# Fitting a nanobody to a charged helical surface

How does a binder grip a mostly helical surface where acidic and basic side chains crowd around a few hydrophobic ones? Burying a charge costs hydration, so shape and polarity must be matched together. A nanobody faces this problem on a DUF1476 domain-containing protein from Rhodospirillales. Nothing here is measured; every structure and outcome is computed.

Target: MEDDHKKSGKKVLEERKRAFEAKYQQDEEIKFKTRNRANRLLGLWLAGKFGFGEAQTQAYAKDMIETGFADPEGAGVIAKALGDLATHGQNMSEHGLKREMERLTAIASEQIITEMLGDNA

Starting nanobody: EVQLQESGGGLVQAGGSLRLSCAASGSIEPYEFAGWYRQAPGKQREVVAVISQRGSTYYVDSVKGRFTISRDNAKNTVYLQMNSLKPEDTAVYYCNVQNIETLSGSEWGKGTLVTVSS

Predicted starting complex, target first:
């Protein structure tokens, strides 16, 4: 039997996040911010794998954001990432990259929602 | 911290045109996106148009072909040309700049009212 007392604070936060998501699930501002944040996170993650310095990392993340902006369906971002991985001698399947992108999108969504809840405090 | 000032709103008949301007108190080049959002009475604020540092644009489907976003970097100003206006375009229009690289995010203008009469 689970001990609800240990998880009470996290349950309240998770309930507030779910209520916010249900109310604003189709909010275009949230969708737009989440997509851009996820593309930036992907760029940062890849730049780390490529060993880029700080200036090159920021430039690469901006390129990834621009690529996603030009093709909101996400195919352009995946194609760019696979090409850049190959150029830097990294082995990753398209399937593996898409799973990583799903993970990063979930992180981006939590960040955007948390920021908006903080702004509404 | 940049401050944004919108202008150009007003009353216009359906089918008419308006041009909104958003003047920034300083450089907007550090911001990845600049754009226009709108909020109709009783509705949530929605994105209308966004322009990136490199000049790429995004428009919500309801305004495609009618609205054009542009920027003048020398004047730190963002424009929204609104043509073929419809009563459903009635809203307060807000200028916004976003720094997606940080969690602190964005700066907003105070808004300018656009009313489109039938």
């Amino acid at each position: 039997m689970e001990d609800d007392h240990k998880k009470s604070g996290k349950k309240v936060l998770e309930e507030r996040k779910r209520a916010f998501e249900a109310k604003y699930q189709q909010d275009e501002e949230i969708k737009f911010k989440t997509r851009n944040r996820a593309n930036r996170l992907l760029g940062l993650w890849l730049a780390g794998k490529f060993g880029f310095g700080e200036a090159q990392t920021q430039a690469y993340a901006k390129d990834m954001i621009e690529t996603g902006f030009a093709d909101p369906e996400g195919a352009g971002v995946i194609a760019k990432a696979l090409g850049d991985l190959a150029t830097h001698g990294q082995n990753m399947s398209e399937h593996g990259l898409k799973r990583e992108m799903e993970r990063l999108t979930a992180i981006a969504s939590e960040q955007i929602i948390t920021e908006m809840l903080g702004d509404n405090a | 911290e940049v401050q944004l000032q919108e202008s150009g709103g007003g009353l216009v008949q359906a089918g008419g045109s308006l041009r909104l301007s958003c003047a920034a108190s300083g450089s907007i080049e550090p911001y990845e996106f600049a754009g226009w959002y709108r909020q109709a009475p009783g509705k949530q604020r929605e994105v209308v148009a966004v322009i990136s540092q490199r000049g790429s644009t995004y428009y919500v489907d309801s305004v495609k072909g009618r609205f054009t976003i542009s920027r003048d970097n020398a004047k730190n100003t963002v424009y929204l040309q609104m043509n073929s206006l419809k009563p459903e375009d009635t809203a307060v229009y807000y200028c916004n700049v976003q720094n997606i690289e940080t969690l602190s995010g964005s700066e907003w203008g105070k808004g300018t009212l656009v009313t489109v009469s039938s």

Numbering is sequential along each chain and follows no antibody scheme. Each step substitutes binder residues in the baseline, the best design so far.

## Step 1: S52N/I100V

Binder Ser52 in CDR2 hydrogen-bonds to target Glu66 and touches Phe69; in CDR3, Ile100 meets target Asn36 and Ile65. Does S52N/I100V leave binding unchanged?

Result: No, predicted binding goes down, and the baseline stays. The variant cannot be placed reliably, so contacts offer no explanation.

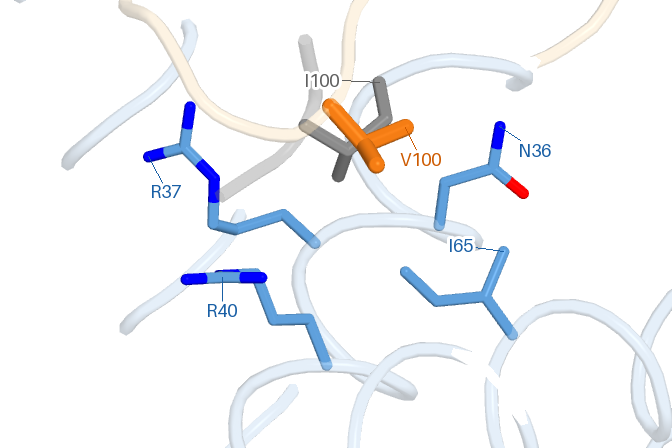
I100V near target Asn36 and Ile65, with the old side chain gray, the new one orange and target residues blue. Throughout, dashed lines are the polar contacts of just the one model drawn; the description keeps to bonds found in a majority of the models.

## Step 2: R54G/L103F

Binder Arg54 in CDR2 forms a salt bridge with target Asp63, while CDR3's Leu103 rests against target Glu115. Is R54G/L103F worse at binding than the baseline?

Result: Yes, it is predicted to be worse and is dropped. Its pose is uncertain, though glycine cannot preserve the salt bridge.

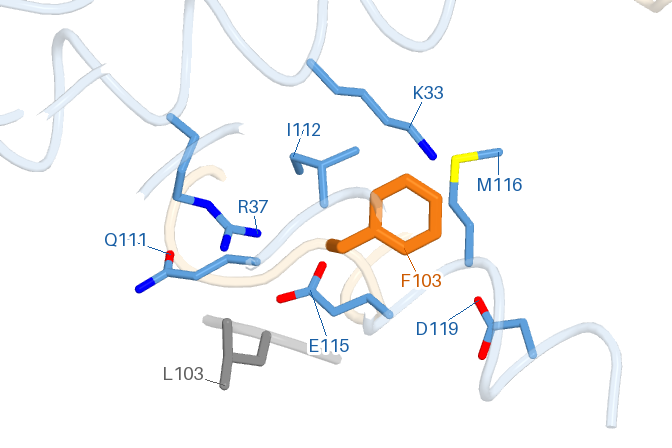
L103F overlaid on the earlier pose, near target Glu115 and Met116.

## Step 3: I100D/L103N

Binder Ile100 contacts target Asn36 and Ile65, and binder Leu103 contacts target Glu115. With I100D/L103N, does binding drop?

Result: No, predicted binding climbs sharply, giving a new baseline. Asp100 has no stable partner, and Asn103 only grazes target Lys33, Glu115, Met116 and Asp119. Binder Tyr58 gains contact with target Phe32 as binder Phe33 loses it. Polar side chains may suit these charged surroundings, but the contacts hardly explain so large a gain.

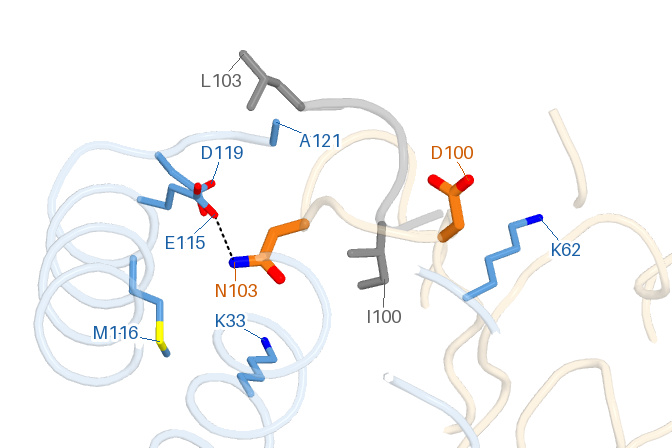
I100D/L103N near target Lys62 and Glu115, with the old binder overlaid on the new pose.

## Step 4: F33L/Y58R

Binder Phe33 in CDR1 lies against target Ile65 and Phe69; CDR2's Tyr58 covers target Phe32 and Phe69. How does F33L/Y58R affect binding?

Result: Greatly impaired binding is predicted, with no dependable pose, and the baseline stands. Putting a charge against the target's aromatic rings may be costly.

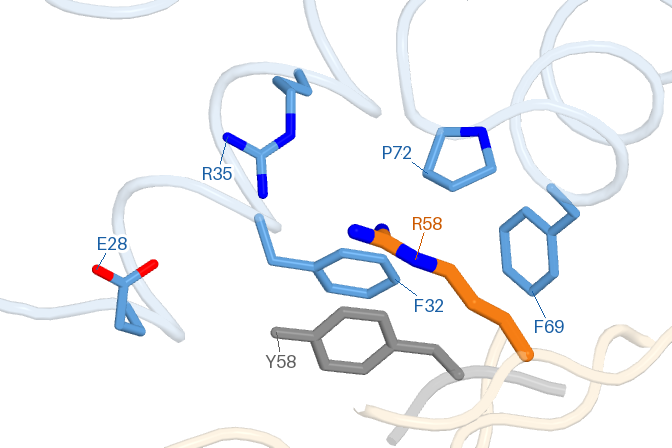
Y58R near target Phe32, Arg35 and Phe69.

## Step 5: R54I/E101D

Binder Arg54 pairs with target Asp63, and CDR3's Glu101 with target Arg40. Is R54I/E101D an upgrade?

Result: No, a large predicted downgrade, which is discarded. Ile54 touches target Glu66 but loses the Asp63 salt bridge, while the shorter Asp101 pairs with target Arg37. Either change in charge pairing could be responsible.

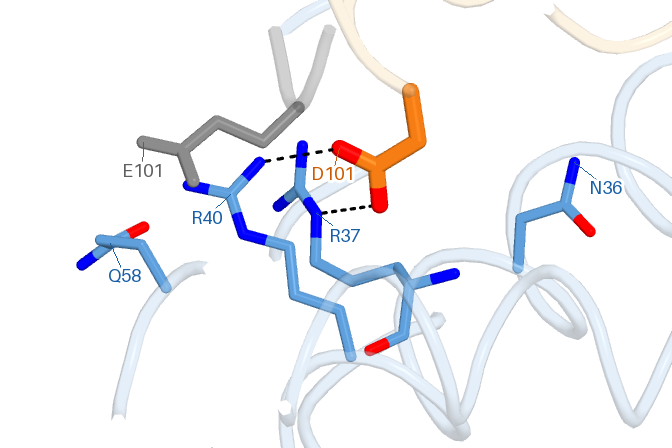
E101D near target Arg37 and Arg40.

## Step 6: E32A/S104G

Binder Glu32 in CDR1 bridges to target Lys62 but sits near the like-charged Glu66; CDR3's Ser104 has no lasting contact. Does E32A/S104G leave binding unchanged?

Result: No, computed binding goes far down, and neither substitution is kept. No clear pose emerges; a lost salt bridge or a floppier loop might contribute.

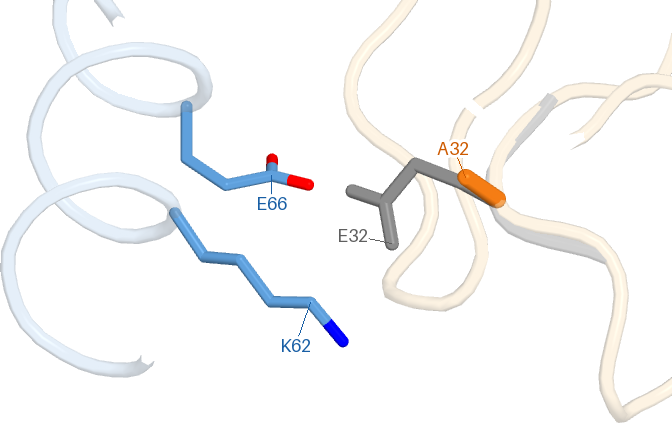
E32A overlaid on the earlier pose, beside target Lys62 and Glu66.

## Step 7: R54N/S104M

Binder Arg54 engages target Asp63 and Glu66, whereas binder Ser104 lacks a partner. Is R54N/S104M worse at binding than the baseline?

Result: No, it is predicted to be roughly equivalent, so the baseline remains. Asn54 hydrogen-bonds to target Glu66, and Met104 reaches target Glu115, perhaps offsetting the missing salt bridge.

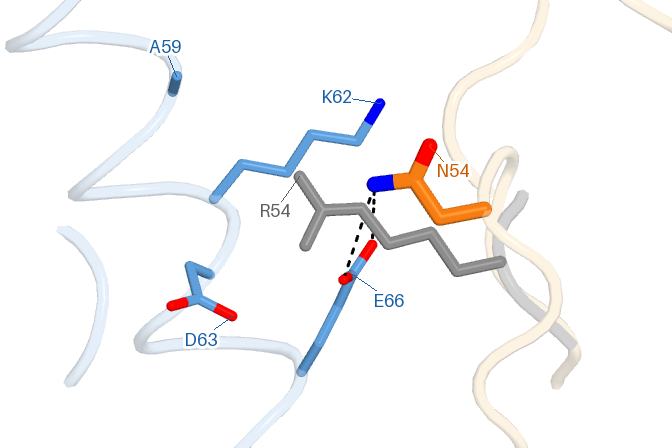
R54N near target Asp63 and Glu66.

## Step 8: S52V/Q53R/R54G/T102L

Binder Ser52 and Arg54 bond to target Glu66 and Asp63, respectively. Binder Gln53 skims target Lys62 and Glu66, and binder Thr102 skims target Arg37. With S52V/Q53R/R54G/T102L, does binding drop?

Result: Yes, predicted binding drops steeply, and the variant is set aside. Its placement is unresolved, but removing two partners for the target's acids plausibly hurts.

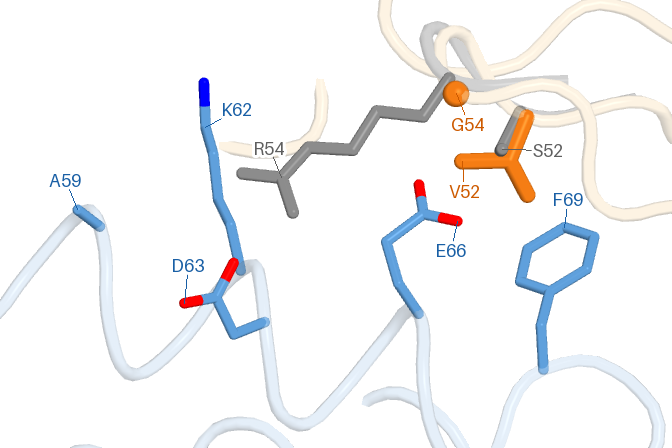
S52V/R54G overlaid on the earlier pose, near target Asp63, Glu66 and Phe69.

## Step 9: V50A/S52R/R54H/Y58S

In CDR2, Val50 and Tyr58 cover target Phe32 and Phe69, while binder Ser52 and Arg54 engage target Glu66 and Asp63. What is the outcome of V50A/S52R/R54H/Y58S?

Result: Severely impaired binding is expected, and the baseline holds. There is no trustworthy pose, though the small Ala50 and Ser58 may leave the aromatic patch exposed.

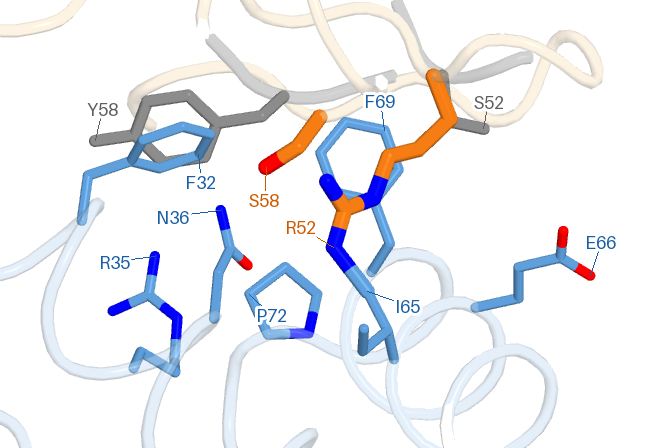
S52R/Y58S near target Phe32, Glu66 and Phe69.

## Step 10: E32F/T57G/Y58F/D100I

Binder Glu32 lies by target Lys62 and Glu66, and binder Thr57 brushes target Phe69 and Ala70. Binder Tyr58 contacts target Phe32 and Phe69, while binder Asp100 is unpartnered. Is E32F/T57G/Y58F/D100I an upgrade?

Result: Yes, a predicted upgrade, and all four carry forward. Binder Phe32 and Ile100 both settle against target Lys62 and Ile65, the ring also reaching Glu66. Phe58 retains target Phe32, and Gly57 grazes target Phe69. Added nonpolar burial and relief of repulsion near Glu66 are plausible reasons.

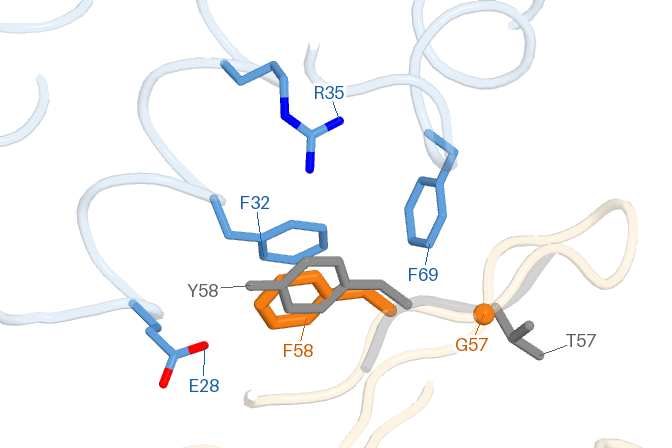
T57G/Y58F near target Phe32 and Phe69.

## Step 11: F32I/E101G

Binder Phe32 spans target Lys62, Ile65 and Glu66; binder Glu101 lightly touches target Arg40 and Gln58. Does F32I/E101G leave binding unchanged?

Result: No, modelled binding falls a long way, and the baseline stays. Ile32 no longer reaches target Glu66, Gly101 makes only glancing contacts, and binder Asn103 loses its hydrogen bond to target Glu115. Reduced coverage or a looser CDR3 could explain this.

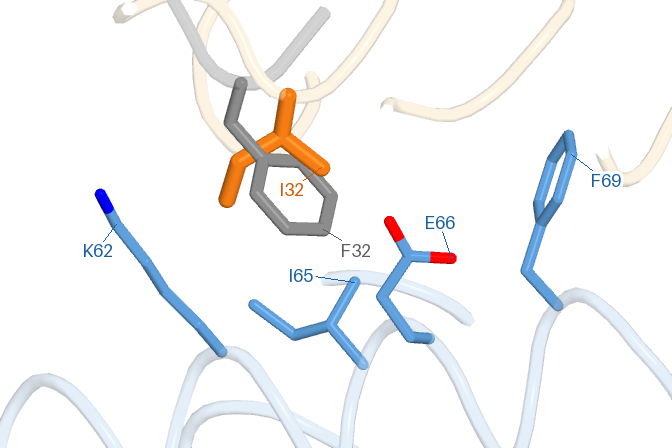
F32I near target Lys62, Ile65 and Glu66.

## Step 12: I51F/I100Y

Binder Ile51 in CDR2 just reaches target Phe69, and binder Ile100 sits against target Lys62 and Ile65. Is I51F/I100Y worse at binding than the baseline?

Result: Yes, it is predicted to be much worse and is rejected. The rings may be too bulky, but no reliable pose confirms that.

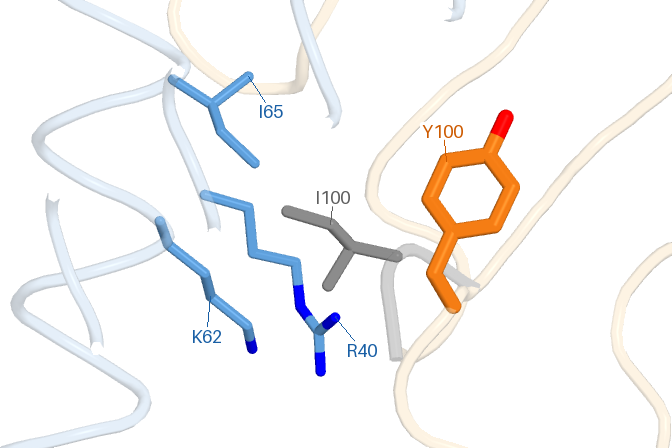
I100Y overlaid on the earlier pose, near target Arg40, Lys62 and Ile65.

## Step 13: F33L/G57T

Binder Phe33 contacts target Asn36 and Phe69, the latter also brushed by binder Gly57. With F33L/G57T, does binding drop?

Result: No, predicted binding climbs, and this becomes the baseline. Leu33 keeps target Phe69, which Thr57 only skims. Binder Ser56 and the Ile100 backbone gain hydrogen bonds to target Glu66 and Arg40, respectively, and binder Glu101 pairs with target Lys62, suggesting the loops seat better. F33L also appears in step 4, so that loss may reflect Y58R or the different background.

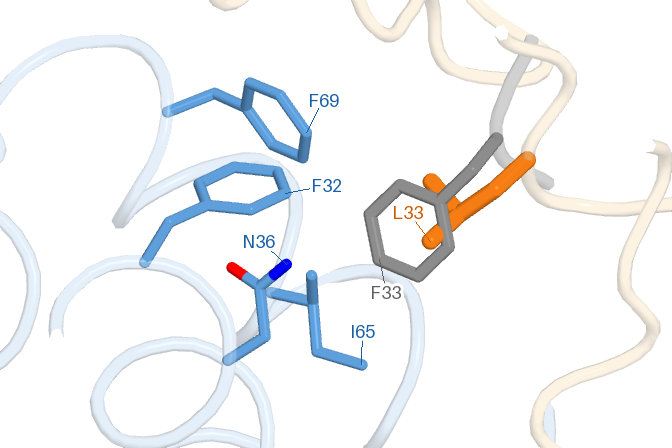
F33L near target Asn36 and Phe69.

## Step 14: F58V/E101Y

Binder Phe58 leans on target Phe32, and binder Glu101 touches target Gln58 and bridges to Lys62. How does F58V/E101Y fare?

Result: Predicted binding is heavily impaired, so both are discarded. Val58 shifts to target Phe69, and Tyr101 trades the salt bridge for a hydrogen bond to the backbone of target Gln58. Two framework hydrogen bonds also vanish. Lost aromatic packing and lost charge pairing may both matter.

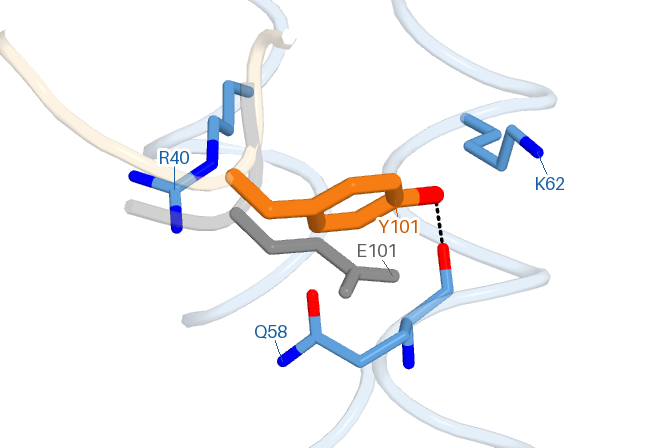
E101Y near target Gln58 and Lys62.

## Step 15: S56R/T57D/F58N/I100F

Binder Ser56 and the Ile100 backbone hydrogen-bond to target Glu66 and Arg40. Binder Thr57 grazes target Phe69, and binder Phe58 meets target Phe32. Is S56R/T57D/F58N/I100F an upgrade?

Result: No, a major predicted downgrade, leaving the baseline in place. Arg56 touches target Glu66 without the hydrogen bond, Asp57 stays peripheral, and Phe100 contacts target Arg40, Lys62 and Ile65. Asn58 sets a polar amide against target Phe32 and Phe69, which, with the lost hydrogen bonds, may outweigh the added packing.

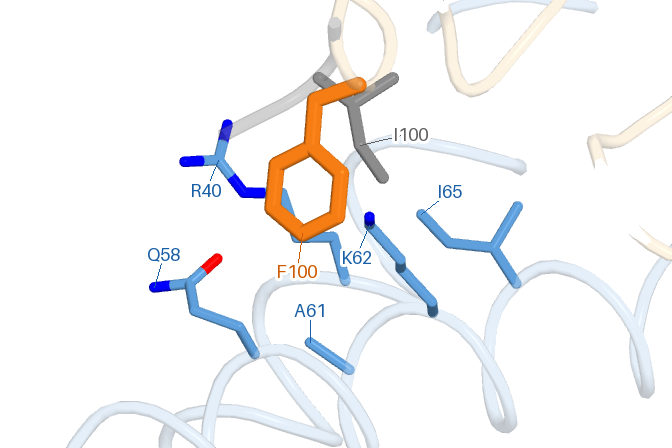
I100F near target Arg40, Lys62 and Ile65.

## Step 16: Q98D/T102D

Neither Gln98 nor Thr102, both in CDR3, touches the target consistently. Does Q98D/T102D leave binding unchanged?

Result: No, predicted binding goes up, and both are kept. Asp98 remains unpartnered, while Asp102 brushes target Arg37 and Glu115. In the framework, Tyr37 and Arg45 gain contacts with target Glu29, the latter a salt bridge, and binder Val47 meets target Phe32. The benefit therefore seems indirect.

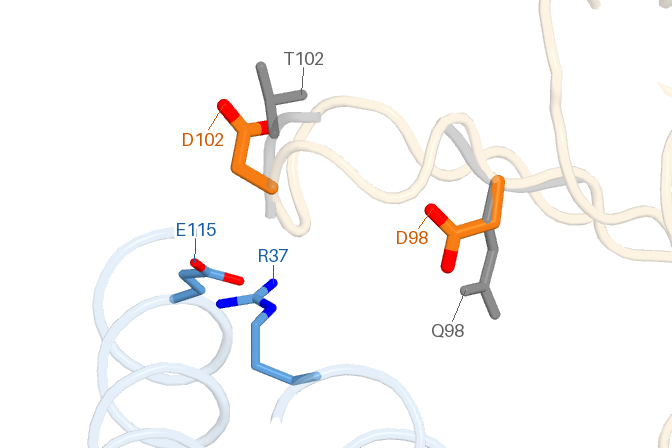
Q98D/T102D with target Arg37 and Glu115, the old binder overlaid on the new pose.

## Step 17: F32S/L33Y

Binder Phe32 covers target Lys62, Ile65 and Glu66, and binder Leu33 touches target Phe69. Is F32S/L33Y worse at binding than the baseline?

Result: Yes, it is computed to be far worse and is dropped. Tyr33 retains target Phe69, but Ser32 makes no stable contact, and binder Arg54 loses a salt bridge to target Glu66. Uncovering the target's helix is a likely cost.

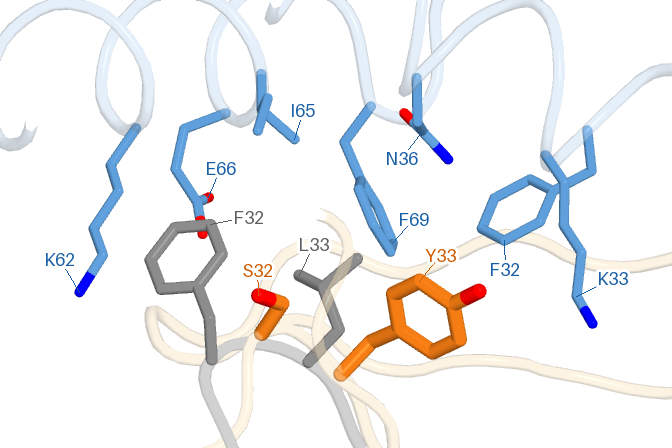
F32S/L33Y near target Lys62, Ile65, Glu66 and Phe69.

## What does this target want from a binder?

The best design comes from step 16. It carries E32F/F33L/Y58F/Q98D/T102D/L103N, has a confidently modelled interface, and is predicted to bind far better than the start.

Final nanobody: EVQLQESGGGLVQAGGSLRLSCAASGSIEPYFLAGWYRQAPGKQREVVAVISQRGSTFYVDSVKGRFTISRDNAKNTVYLQMNSLKPEDTAVYYCNVDNIEDNSGSEWGKGTLVTVSS

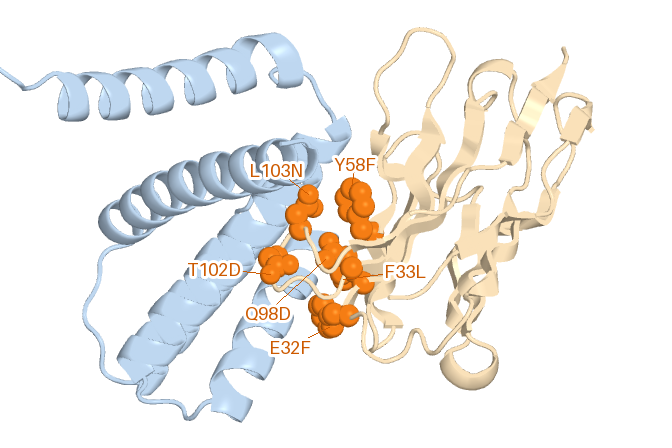
The final complex, with the target pale blue, the binder pale orange and side chains that differ from the start as orange spheres.

The predictions favor a hydrophobic centre. Binder Phe32 and Ile100 cover target Lys62 and Ile65, while binder Leu33, Val47, Val50 and an aromatic residue at 58 cover the patch formed by target Phe32 and Phe69.

Around it, they favor polar partners: binder Ser52 and Arg54 for target Glu66 and Asp63, and framework Arg45 for target Glu29. Asparagine at binder position 54 appears tolerable alongside S104M. The preferred CDR3 carries acidic Asp98, Glu101 and Asp102, with Asn103 beside target Glu115.

Because substitutions always come in groups, individual preferences remain inferences. With that caution, the predictions argue against shrinking binder Phe32, removing the ring at 58, replacing Ser52, putting glycine or isoleucine at 54, or placing an aromatic ring at 100.